Minibinder variants against a Zooshikella DUF411 domain-containing protein

The starting design was a 67-residue minibinder that lay against a site made mostly of loops on the target, a DUF411 domain-containing protein from Zooshikella.

Target sequence: MFTLKLFRFFAYCIFFLPFISGFAVAETESNRPQSPQVSAGQTQASNNGLQLTVYKNPSCGCCKKWMTHLNEQGIKTQAEHLDDLLAIKTQYNIPSTHRSCHTAVLTSPKNNKTYAFEGHIPAKFIKQFLENPPTHATGLAVPAMPVGSPGMEYGNEFLPYEVFLIKEDGSTTTYAQVQTLEDQY

Starting binder sequence: MSEEYFYKIMELNGYDKDSIVKIVKGPKDSDDELEKAEEILKEYKDYKLYAVAYLDDEGYYFIFIKN

Co-folded model of the target and the binder:
Amino acid sequence: MFTLKLFRFFAYCIFFLPFISGFAVAETESNRPQSPQVSAGQTQASNNGLQLTVYKNPSCGCCKKWMTHLNEQGIKTQAEHLDDLLAIKTQYNIPSTHRSCHTAVLTSPKNNKTYAFEGHIPAKFIKQFLENPPTHATGLAVPAMPVGSPGMEYGNEFLPYEVFLIKEDGSTTTYAQVQTLEDQY
Amino acid sequence: MSEEYFYKIMELNGYDKDSIVKIVKGPKDSDDELEKAEEILKEYKDYKLYAVAYLDDEGYYFIFIKN
């Protein structure tokens, strides 16, 4: 298993090193390499419409680390860099007491509803929510950026936090309690 | 923005709002918020980083609690 992956990495390293100084900017993020039009043919949830658009400031480091966590857990993410995150949080009705450094959105292929995911939510809860969205739910939130949440790793430090359900009427309720690092996976 | 927001975050995460707390303004933008918080924390013995908050158009705040 590892030998095949090592072979692939080896090939990349050999060919890219001489040109990295020239190639690194070819990532026009507008590369839109896929629209989600292949969702009907896929068997895995990660291949079918589970792509979050993540609104963030361009320099947000913890946002990028959270996106890595989602991608490693089979949820595709694409960043949209904005100067005005307040407008997005207002548009998606994120309660002011439950806001974080980024707002992610997805239109579910199951029901064509758009859901918002505010903050450093563990991927497993996003998957669980999208599998069976509670009635009148509009998304999930983790307020602020708790130490030890995904993308907020800080040595072995961990502080318990809650994942909140956001409802259509703007109220929130507890969706999950995260007591340990292990509860996030 | 009032301190009520930060105390609400503490309460939502199960901390008593009467706990000794220090709220420190961070940068408006940062690509490594935890490294920046750690630098500042070196000046506050007996505290630990509890959370980072982001306030629209103000940037980052570091929330320290006493050990």
């Amino acid at each position: 298993m590892f030998t095949l992956k090592l072979f692939r990495f080896f090939a990349y390293c050999i060919f890219f090193l001489p040109f990295i100084s020239g190639f690194a900017v070819a990532e026009t993020e507008s590369n839109r390499p896929q629209s989600p039009q292949v969702s009907a043919g896929q068997t895995q949830a990660s291949n079918n419409g589970l792509q979050l658009t993540v609104y963030k400031n361009p320099s947000c480091g913890c946002c990028k680390k959270w996106m890595t966590h989602l991608n490693e857990q089979g949820i595709k993410t694409q960043a949209e860099h904005l100067d005005d995150l307040l407008a997005i949080k207002t548009q998606y009705n994120i309660p002011s007491t439950h806001r974080s450094c980024h707002t992610a959105v997805l239109t579910s292929p199951k029901n064509n509803k758009t859901y918002a995911f505010e903050g450093h939510i563990p991927a497993k809860f996003i998957k669980q929510f999208l599998e069976n969205p509670p009635t009148h739910a509009t998304g999930l939130a983790v307020p602020a950026m708790p130490v030890g949440s995904p993308g907020m790793e800080y040595g072995n430090e961990f502080l318990p936090y809650e994942v909140f359900l956001i409802k259509e009427d703007g109220s929130t309720t507890t969706y999950a309690q995260v007591q340990t690092l292990e509860d996030q996976y | 923005m009032s301190e009520e927001y930060f105390y609400k975050i503490m309460e939502l995460n199960g901390y008593d709002k009467d706990s000794i707390v220090k709220i420190v303004k961070g940068p408006k933008d940062s690509d490594d918020e935890l490294e920046k918080a750690e630098e500042i924390l070196k000046e506050y013995k007996d505290y630990k980083l509890y959370a980072v908050a982001y306030l629209d158009d103000e940037g980052y705040y570091f929330i320290f609690i006493k050990n």

The binder's second strand ran beside a target loop, with backbone hydrogen bonds from Tyr50 to target Val147 and from Val52 to target Met145. Its first helix rested on target Thr97, His98, Pro143, Ala144, Tyr161 and Phe164, while its second reached target Gly61, Cys62, Met152 and Tyr154.

All structures and binding effects here were computed rather than measured, and they may be mistaken. Each variant was built on the current lead, the best design up to that point. Residues belong to the binder unless marked as the target's.

Variant 1. Leu12 to Tyr changed a first-helix residue that sat against target His98, Pro143 and Phe164. Introduced into the starting design, it produced a large loss in predicted binding. No reliable pose emerged. The largely nonpolar patch probably suited leucine and had little room for a longer ring tipped with a hydroxyl.

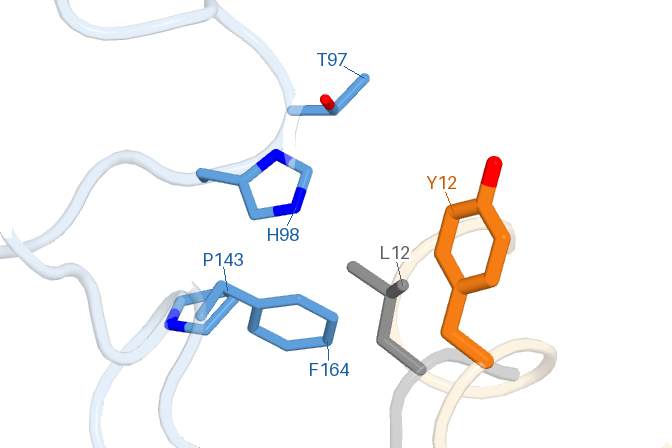
Leu12 to Tyr overlaid on the earlier pose near target Thr97, His98, Pro143 and Phe164, with the old side chain gray, the new one orange and target residues blue. Each close-up shows one of several predicted models, with close polar atoms joined by dashes; the text goes by what most predictions agree on, which may be fewer bonds.

Variant 2. Tyr5 to Gln was paired with Glu33 to Phe. Tyr5 had rested on target Thr97 and hydrogen-bonded to the target Arg99 backbone, while Glu33, in the second helix, had bonded to the backbone of target Gly61 and Cys62. The pair tended to worsen modelled binding severely, leaving the binder's placement uncertain. Phenylalanine cannot replace glutamate's hydrogen bonds, although either swap could have been responsible.

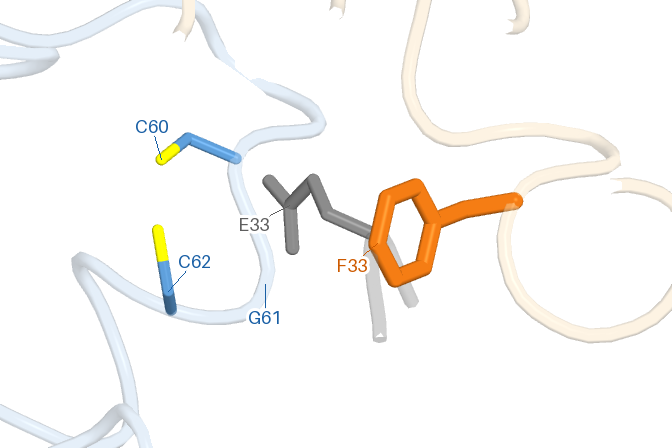
Glu33 to Phe overlaid on the earlier pose near target Cys60, Gly61 and Cys62.

Variant 3. Leu12 to Glu altered the residue facing target His98, Pro143 and Phe164, and Asp31 to Glu lengthened a loop residue that grazed target Ser59 and Gly61. The variant's predicted binding underperformed the current lead. The binder shifted, Glu12 found no stable partner, and Lys8 and Ile9 lost their contacts, though Asp32 gained a salt bridge to target Lys65. Glu31 touched as lightly as before, so a charge on the nonpolar patch was the likelier cause.

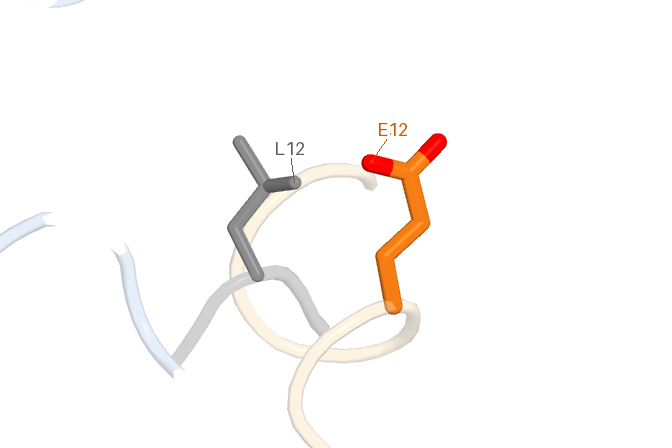
Leu12 to Glu, with the old binder overlaid on the new pose and no target residue near enough to draw.

Variant 4. Glu38 to Val replaced a second-helix residue lying on target Tyr154, and Leu49 to Glu replaced a second-strand residue lying on target Val147. Together they produced a steep loss in computed binding. No dependable pose was found. A carboxylate beside a valine may have been costly, as may the shorter reach at position 38.

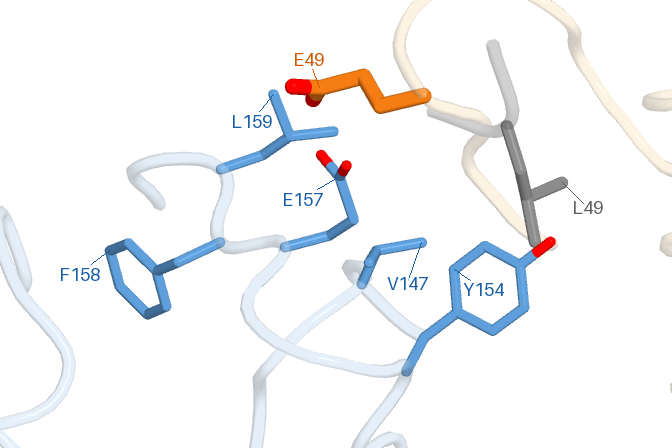
Leu49 to Glu overlaid on the earlier pose near target Val147, Tyr154, Glu157 and Leu159.

Variant 5. Asp31 to Asn and Asp32 to Tyr removed neighboring loop charges that had only brushed target Ser59, Gly61 and Lys65. Predicted binding tended to be much worse, with no settled pose. Such light contacts did not explain the size of the loss. The aspartates may have shaped the loop or supplied attraction toward target Lys65.

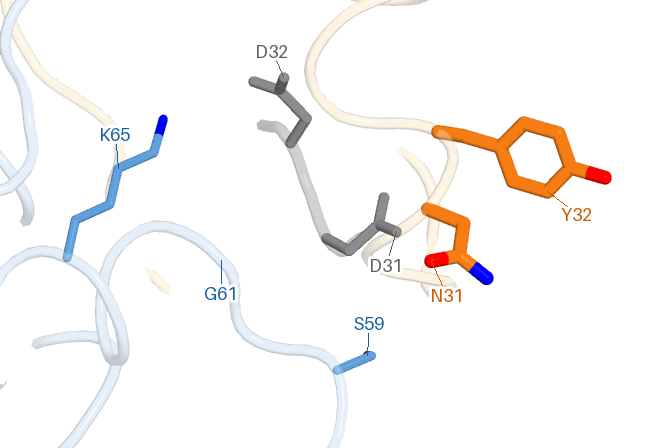
Asp31 to Asn and Asp32 to Tyr overlaid on the earlier pose near target Ser59, Gly61 and Lys65.

Variant 6. Ser30 to Gly came with Tyr54 to Phe. The loop backbone at Ser30 had hydrogen-bonded to target Gly61, and Tyr54, on the second strand, had bonded to target Asn57 and leaned on target Cys101. Modelled binding fell short of the current lead. Phe54 still met target Cys101, but both hydrogen bonds disappeared, as did those of Glu33. A looser loop and the missing hydroxyl could each have contributed.

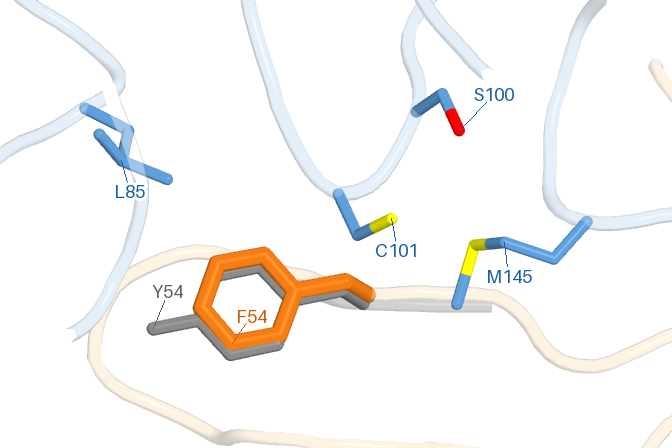
Tyr54 to Phe near target Leu85, Ser100, Cys101 and Met145, with the old binder overlaid on the new pose.

Variant 7. Glu33 to Leu changed the residue bonded to target Gly61 and Cys62, while Ala51 to Lys enlarged a strand residue that skimmed target Met145, Pro146 and Val147. The swaps produced a loss in predicted binding. Leu33 made no hydrogen bonds, Lys51 lay against target Ala144 and Leu159, and the binder moved, breaking several first-helix contacts. Losing the polar anchor and crowding the strand with lysine were both plausible causes.

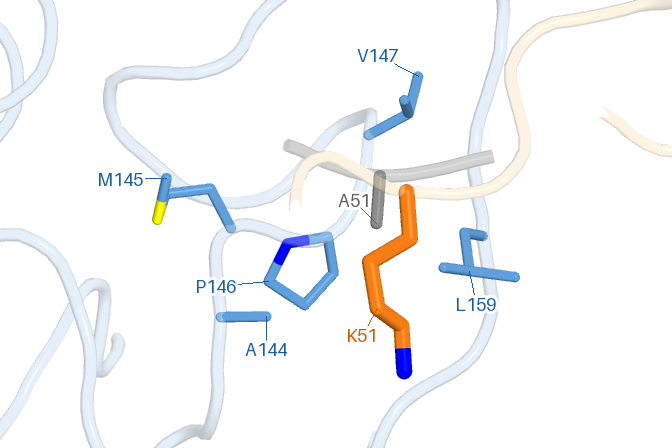
Ala51 to Lys beside target Ala144, Met145, Pro146, Val147 and Leu159.

Variant 8. Ser30 to Tyr was combined with Ala53 to Leu. Ser30 had shared a backbone bond with target Gly61, and Ala53 had lightly touched target Ala144 and Met145. This combination tended to weaken computed binding. Tyr30 held no lasting contact, and Leu53 gained target Ala144 as Ile9 lost it, while Asp57 came near the like-charged target Asp84. The added bulk apparently traded one contact for another and gave up a hydrogen bond.

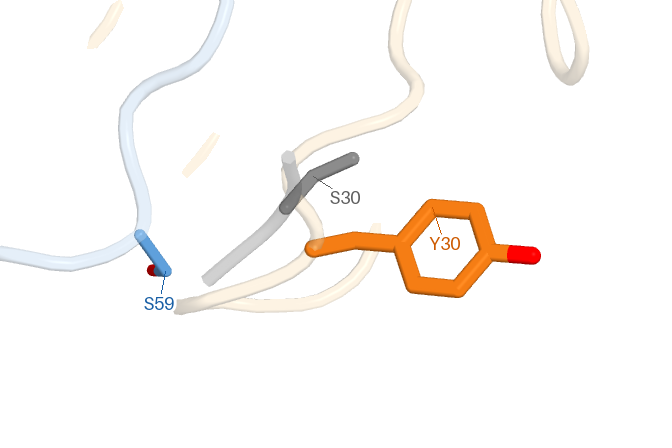
Ser30 to Tyr beside target Ser59.

Variant 9. Asn13 to Phe changed a first-helix residue against target Tyr161, and Tyr15 to Glu changed a loop residue against target Leu159. Predicted binding trailed the current lead by a wide margin, and no pose could be trusted. Glutamate may have been a poor partner for leucine, but this variant alone could not separate the swaps.

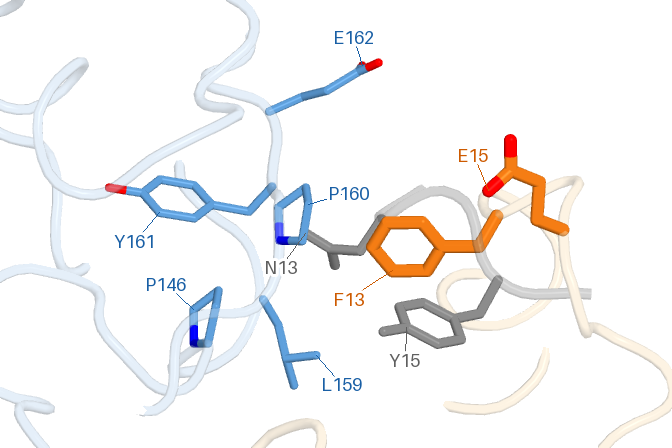
Asn13 to Phe and Tyr15 to Glu overlaid on the earlier pose near target Pro146, Leu159, Tyr161 and Glu162.

Variant 10. Tyr50 to Ala trimmed a strand residue that touched target Leu159 and paired through its backbone with target Val147. The swap produced a gain in predicted binding, and the variant became the current lead. Ala50 kept both interactions, so the ring appeared dispensable. Glu38 gained a hydrogen bond to target Tyr154 as Leu34 lost touch with that residue. Less bulk may have let the strand settle, though the contacts gave no clear explanation.

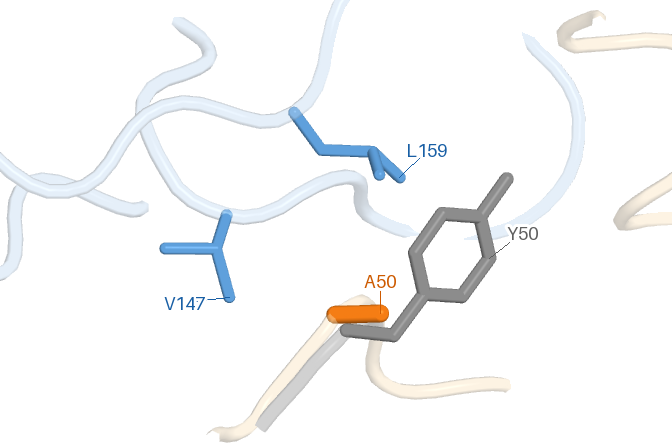
Tyr50 to Ala beside target Val147 and Leu159.

Variant 11. Tyr60 to Leu shortened a third-strand residue resting on target Met145. It tended to reduce modelled binding sharply. Leu60 scarcely reached the methionine, and the binder shifted, losing contacts with target Cys62, Met152 and Tyr161 while Leu41 picked up target Tyr154. Aromatic rings pack well against methionine, and this one probably steadied the whole pose.

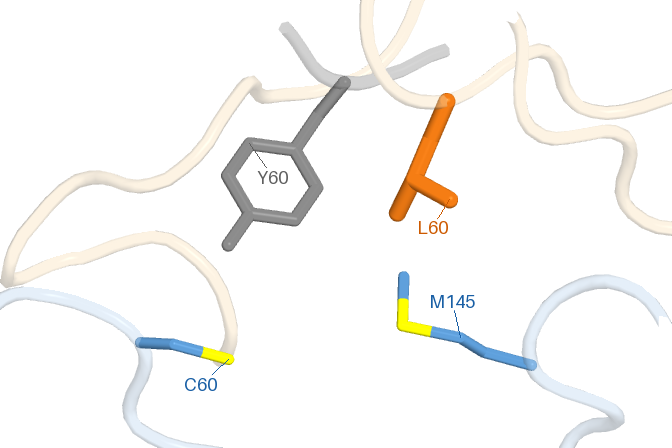
Tyr60 to Leu beside target Cys60 and Met145.

Variant 12. Asp31 to Thr and Asp56 to Ser changed two loop residues, the first grazing target Ser59 and Gly61 and the second lying on target Leu86. The variant underperformed the current lead in predicted binding. Thr31 settled on target Ser59 and Leu34 regained target Tyr154, but Ser56 only brushed target Asp84 and Leu86. Shorter reach at position 56 or the loss of Asp31 may have outweighed those gains.

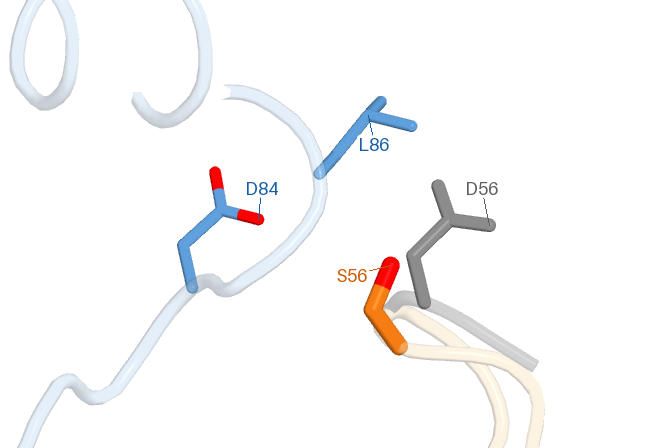
Asp56 to Ser beside target Asp84 and Leu86.

Variant 13. Leu34 to Tyr enlarged a second-helix residue that sat on target Met152. It produced a loss in computed binding. Tyr34 hydrogen-bonded to the target Met152 backbone and also reached target Glu153 and Tyr154. However, Glu33 lost its bonds to target Gly61 and Cys62, and Asn13 left target Tyr161. The ring probably made its own contacts by displacing more useful ones.

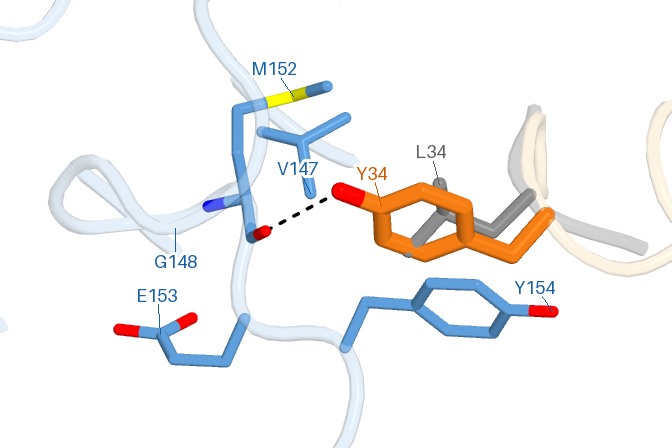
Leu34 to Tyr near target Met152, Glu153 and Tyr154, with the old binder overlaid on the new pose.

Variant 14. Glu38 to Arg accompanied Ala51 to Val. Glu38 had touched and hydrogen-bonded to target Tyr154, while Ala51 had skimmed target Met145, Pro146, Val147 and Leu159. The pair tended to improve predicted binding, and both swaps entered the current lead. Arg38 lay on target Tyr154 without the hydrogen bond, Val51 met target Pro146, and Leu12, Leu34 and Tyr54 added contacts. Arginine can stack on aromatic rings, and valine favors strands and may have filled a small gap, but neither was tested alone.

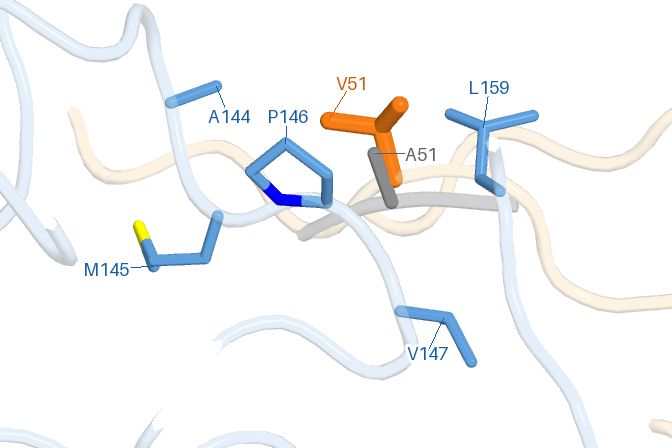
Ala51 to Val beside target Ala144, Met145, Pro146, Val147 and Leu159.

Variant 15. Ile20 to Gly changed a loop residue with no regular target contact. Val52 to Ile changed the strand residue that paired with target Met145 and touched target Met152. Modelled binding paralleled the current lead, which was retained. Ile52 made the same contacts and Gly20 stayed clear of the target, suggesting that the extra methyl group fitted but added little.

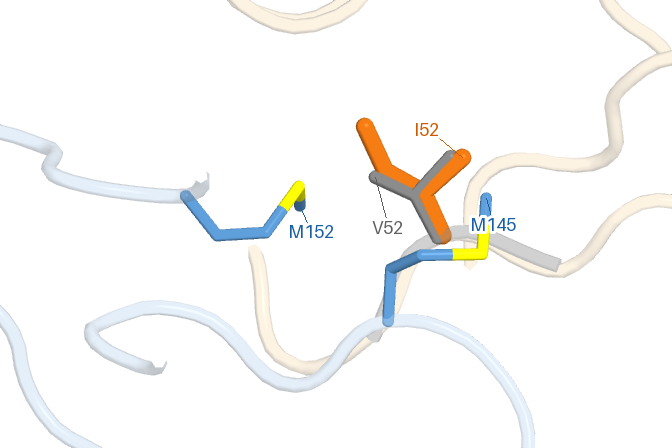
Val52 to Ile beside target Met145 and Met152.

Variant 16. Met1 to Gln altered the chain's first residue, which had no stable target contact, and Asn13 to Phe replaced a residue that by then rested on target Leu159. The swaps produced a gain in predicted binding and were both carried forward. Phe13 lay among target Pro143, Pro146, Leu159 and Tyr161, and Tyr5 engaged target Ser96 and Thr97. Gln1 remained uninvolved, so filling this nonpolar hollow was the likely benefit. That cast suspicion on Tyr15 to Glu in variant 9, although the lead had changed since.

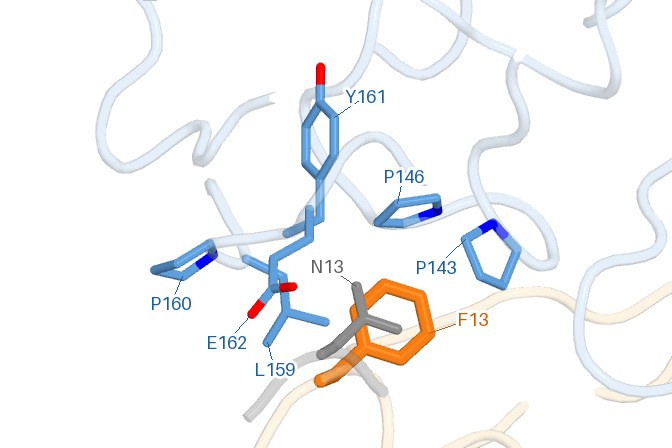
Asn13 to Phe among target Pro143, Pro146, Leu159 and Tyr161.

Variant 17. Tyr5 to Leu was tried with Val52 to Ile. Tyr5 had rested on target Ser96 and Thr97 and bonded to the serine's backbone, and Val52 had met target Met145 and Met152. The pair tended to leave computed binding alone, so the current lead stayed. Leu5 kept the packing without the hydrogen bond, Ile52 behaved like valine, and Ile9 and Val51 gained contacts. The tyrosine hydroxyl therefore seemed optional.

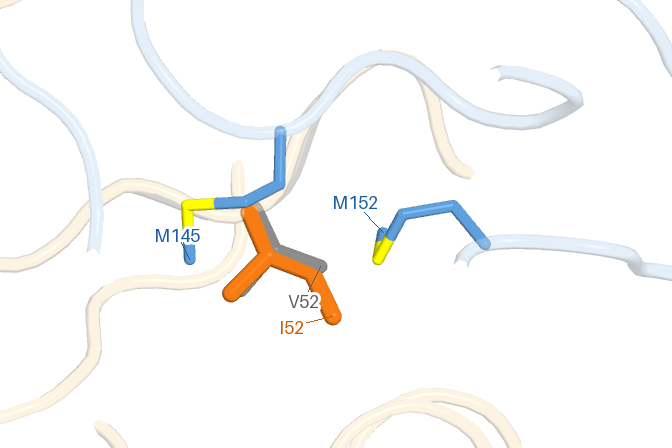
Val52 to Ile next to target Met145 and Met152.

Variant 18. Val52 to Ile, against target Met145 and Met152, was joined by Asp56 to Glu. Asp56 had by then come to lie on target Leu85 and Leu86, bonding to the former's backbone close to the like-charged target Asp84. Predicted binding roughly matched the current lead, and neither swap was kept. Both new residues reproduced the old contacts, including the nearby negative charge, which probably explained the similarity.

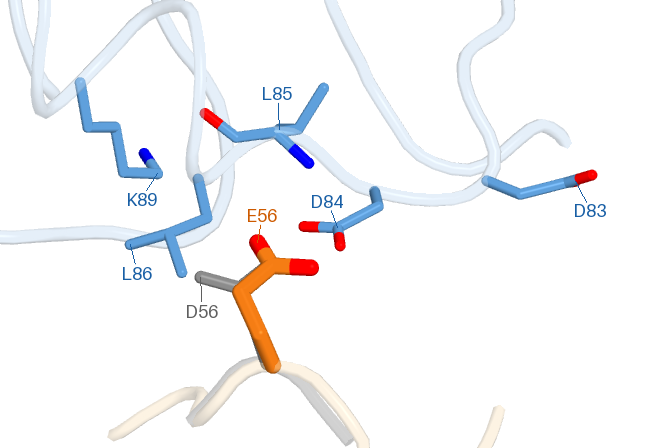
Asp56 to Glu beside target Asp84, Leu85, Leu86 and Lys89.

The best design overall was variant 16, carrying Met1 to Gln, Asn13 to Phe, Glu38 to Arg, Tyr50 to Ala and Ala51 to Val. Its predicted binding was far better than the starting design's, and its interface was modelled with confidence.

Final binder sequence: QSEEYFYKIMELFGYDKDSIVKIVKGPKDSDDELEKAREILKEYKDYKLAVVAYLDDEGYYFIFIKN

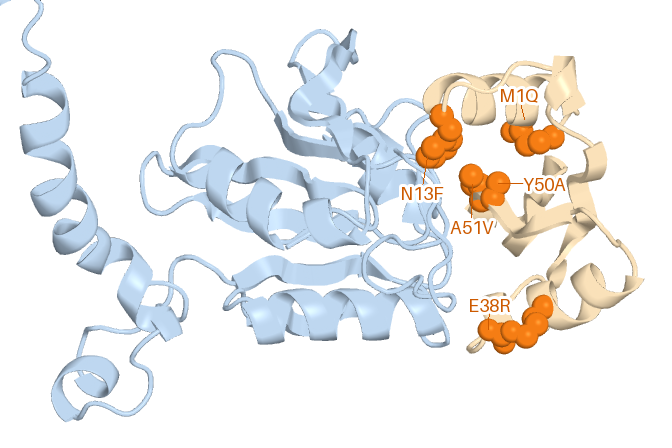
The whole final complex, with the target pale blue, the binder pale orange and side chains that differ from the start as orange spheres.

For this target, the predictions favored a strand paired with target Met145 and Val147, carrying compact nonpolar side chains: alanine at 50, valine at 51, and valine or isoleucine at 52. Around it they favored Tyr60 on target Met145, Leu12 against target His98, Pro143 and Phe164, and Phe13 between target Pro146 and Tyr161. Leu34 and Arg38 covered target Met152 and Tyr154. Paired swaps gave weaker support for keeping Leu49, Tyr15, Tyr54, the Ser30 to Asp32 loop, and Glu33 as a hydrogen-bonding partner for the target Gly61 backbone. Position 5 accepted tyrosine or leucine, and position 56 either acidic residue.

The predictions argued against tyrosine at 12 or 34 and leucine at 60. Less certainly, they disfavored charges facing nonpolar target surfaces at 12, 15, 49 and 51, and any swap that gained local contacts while breaking those elsewhere.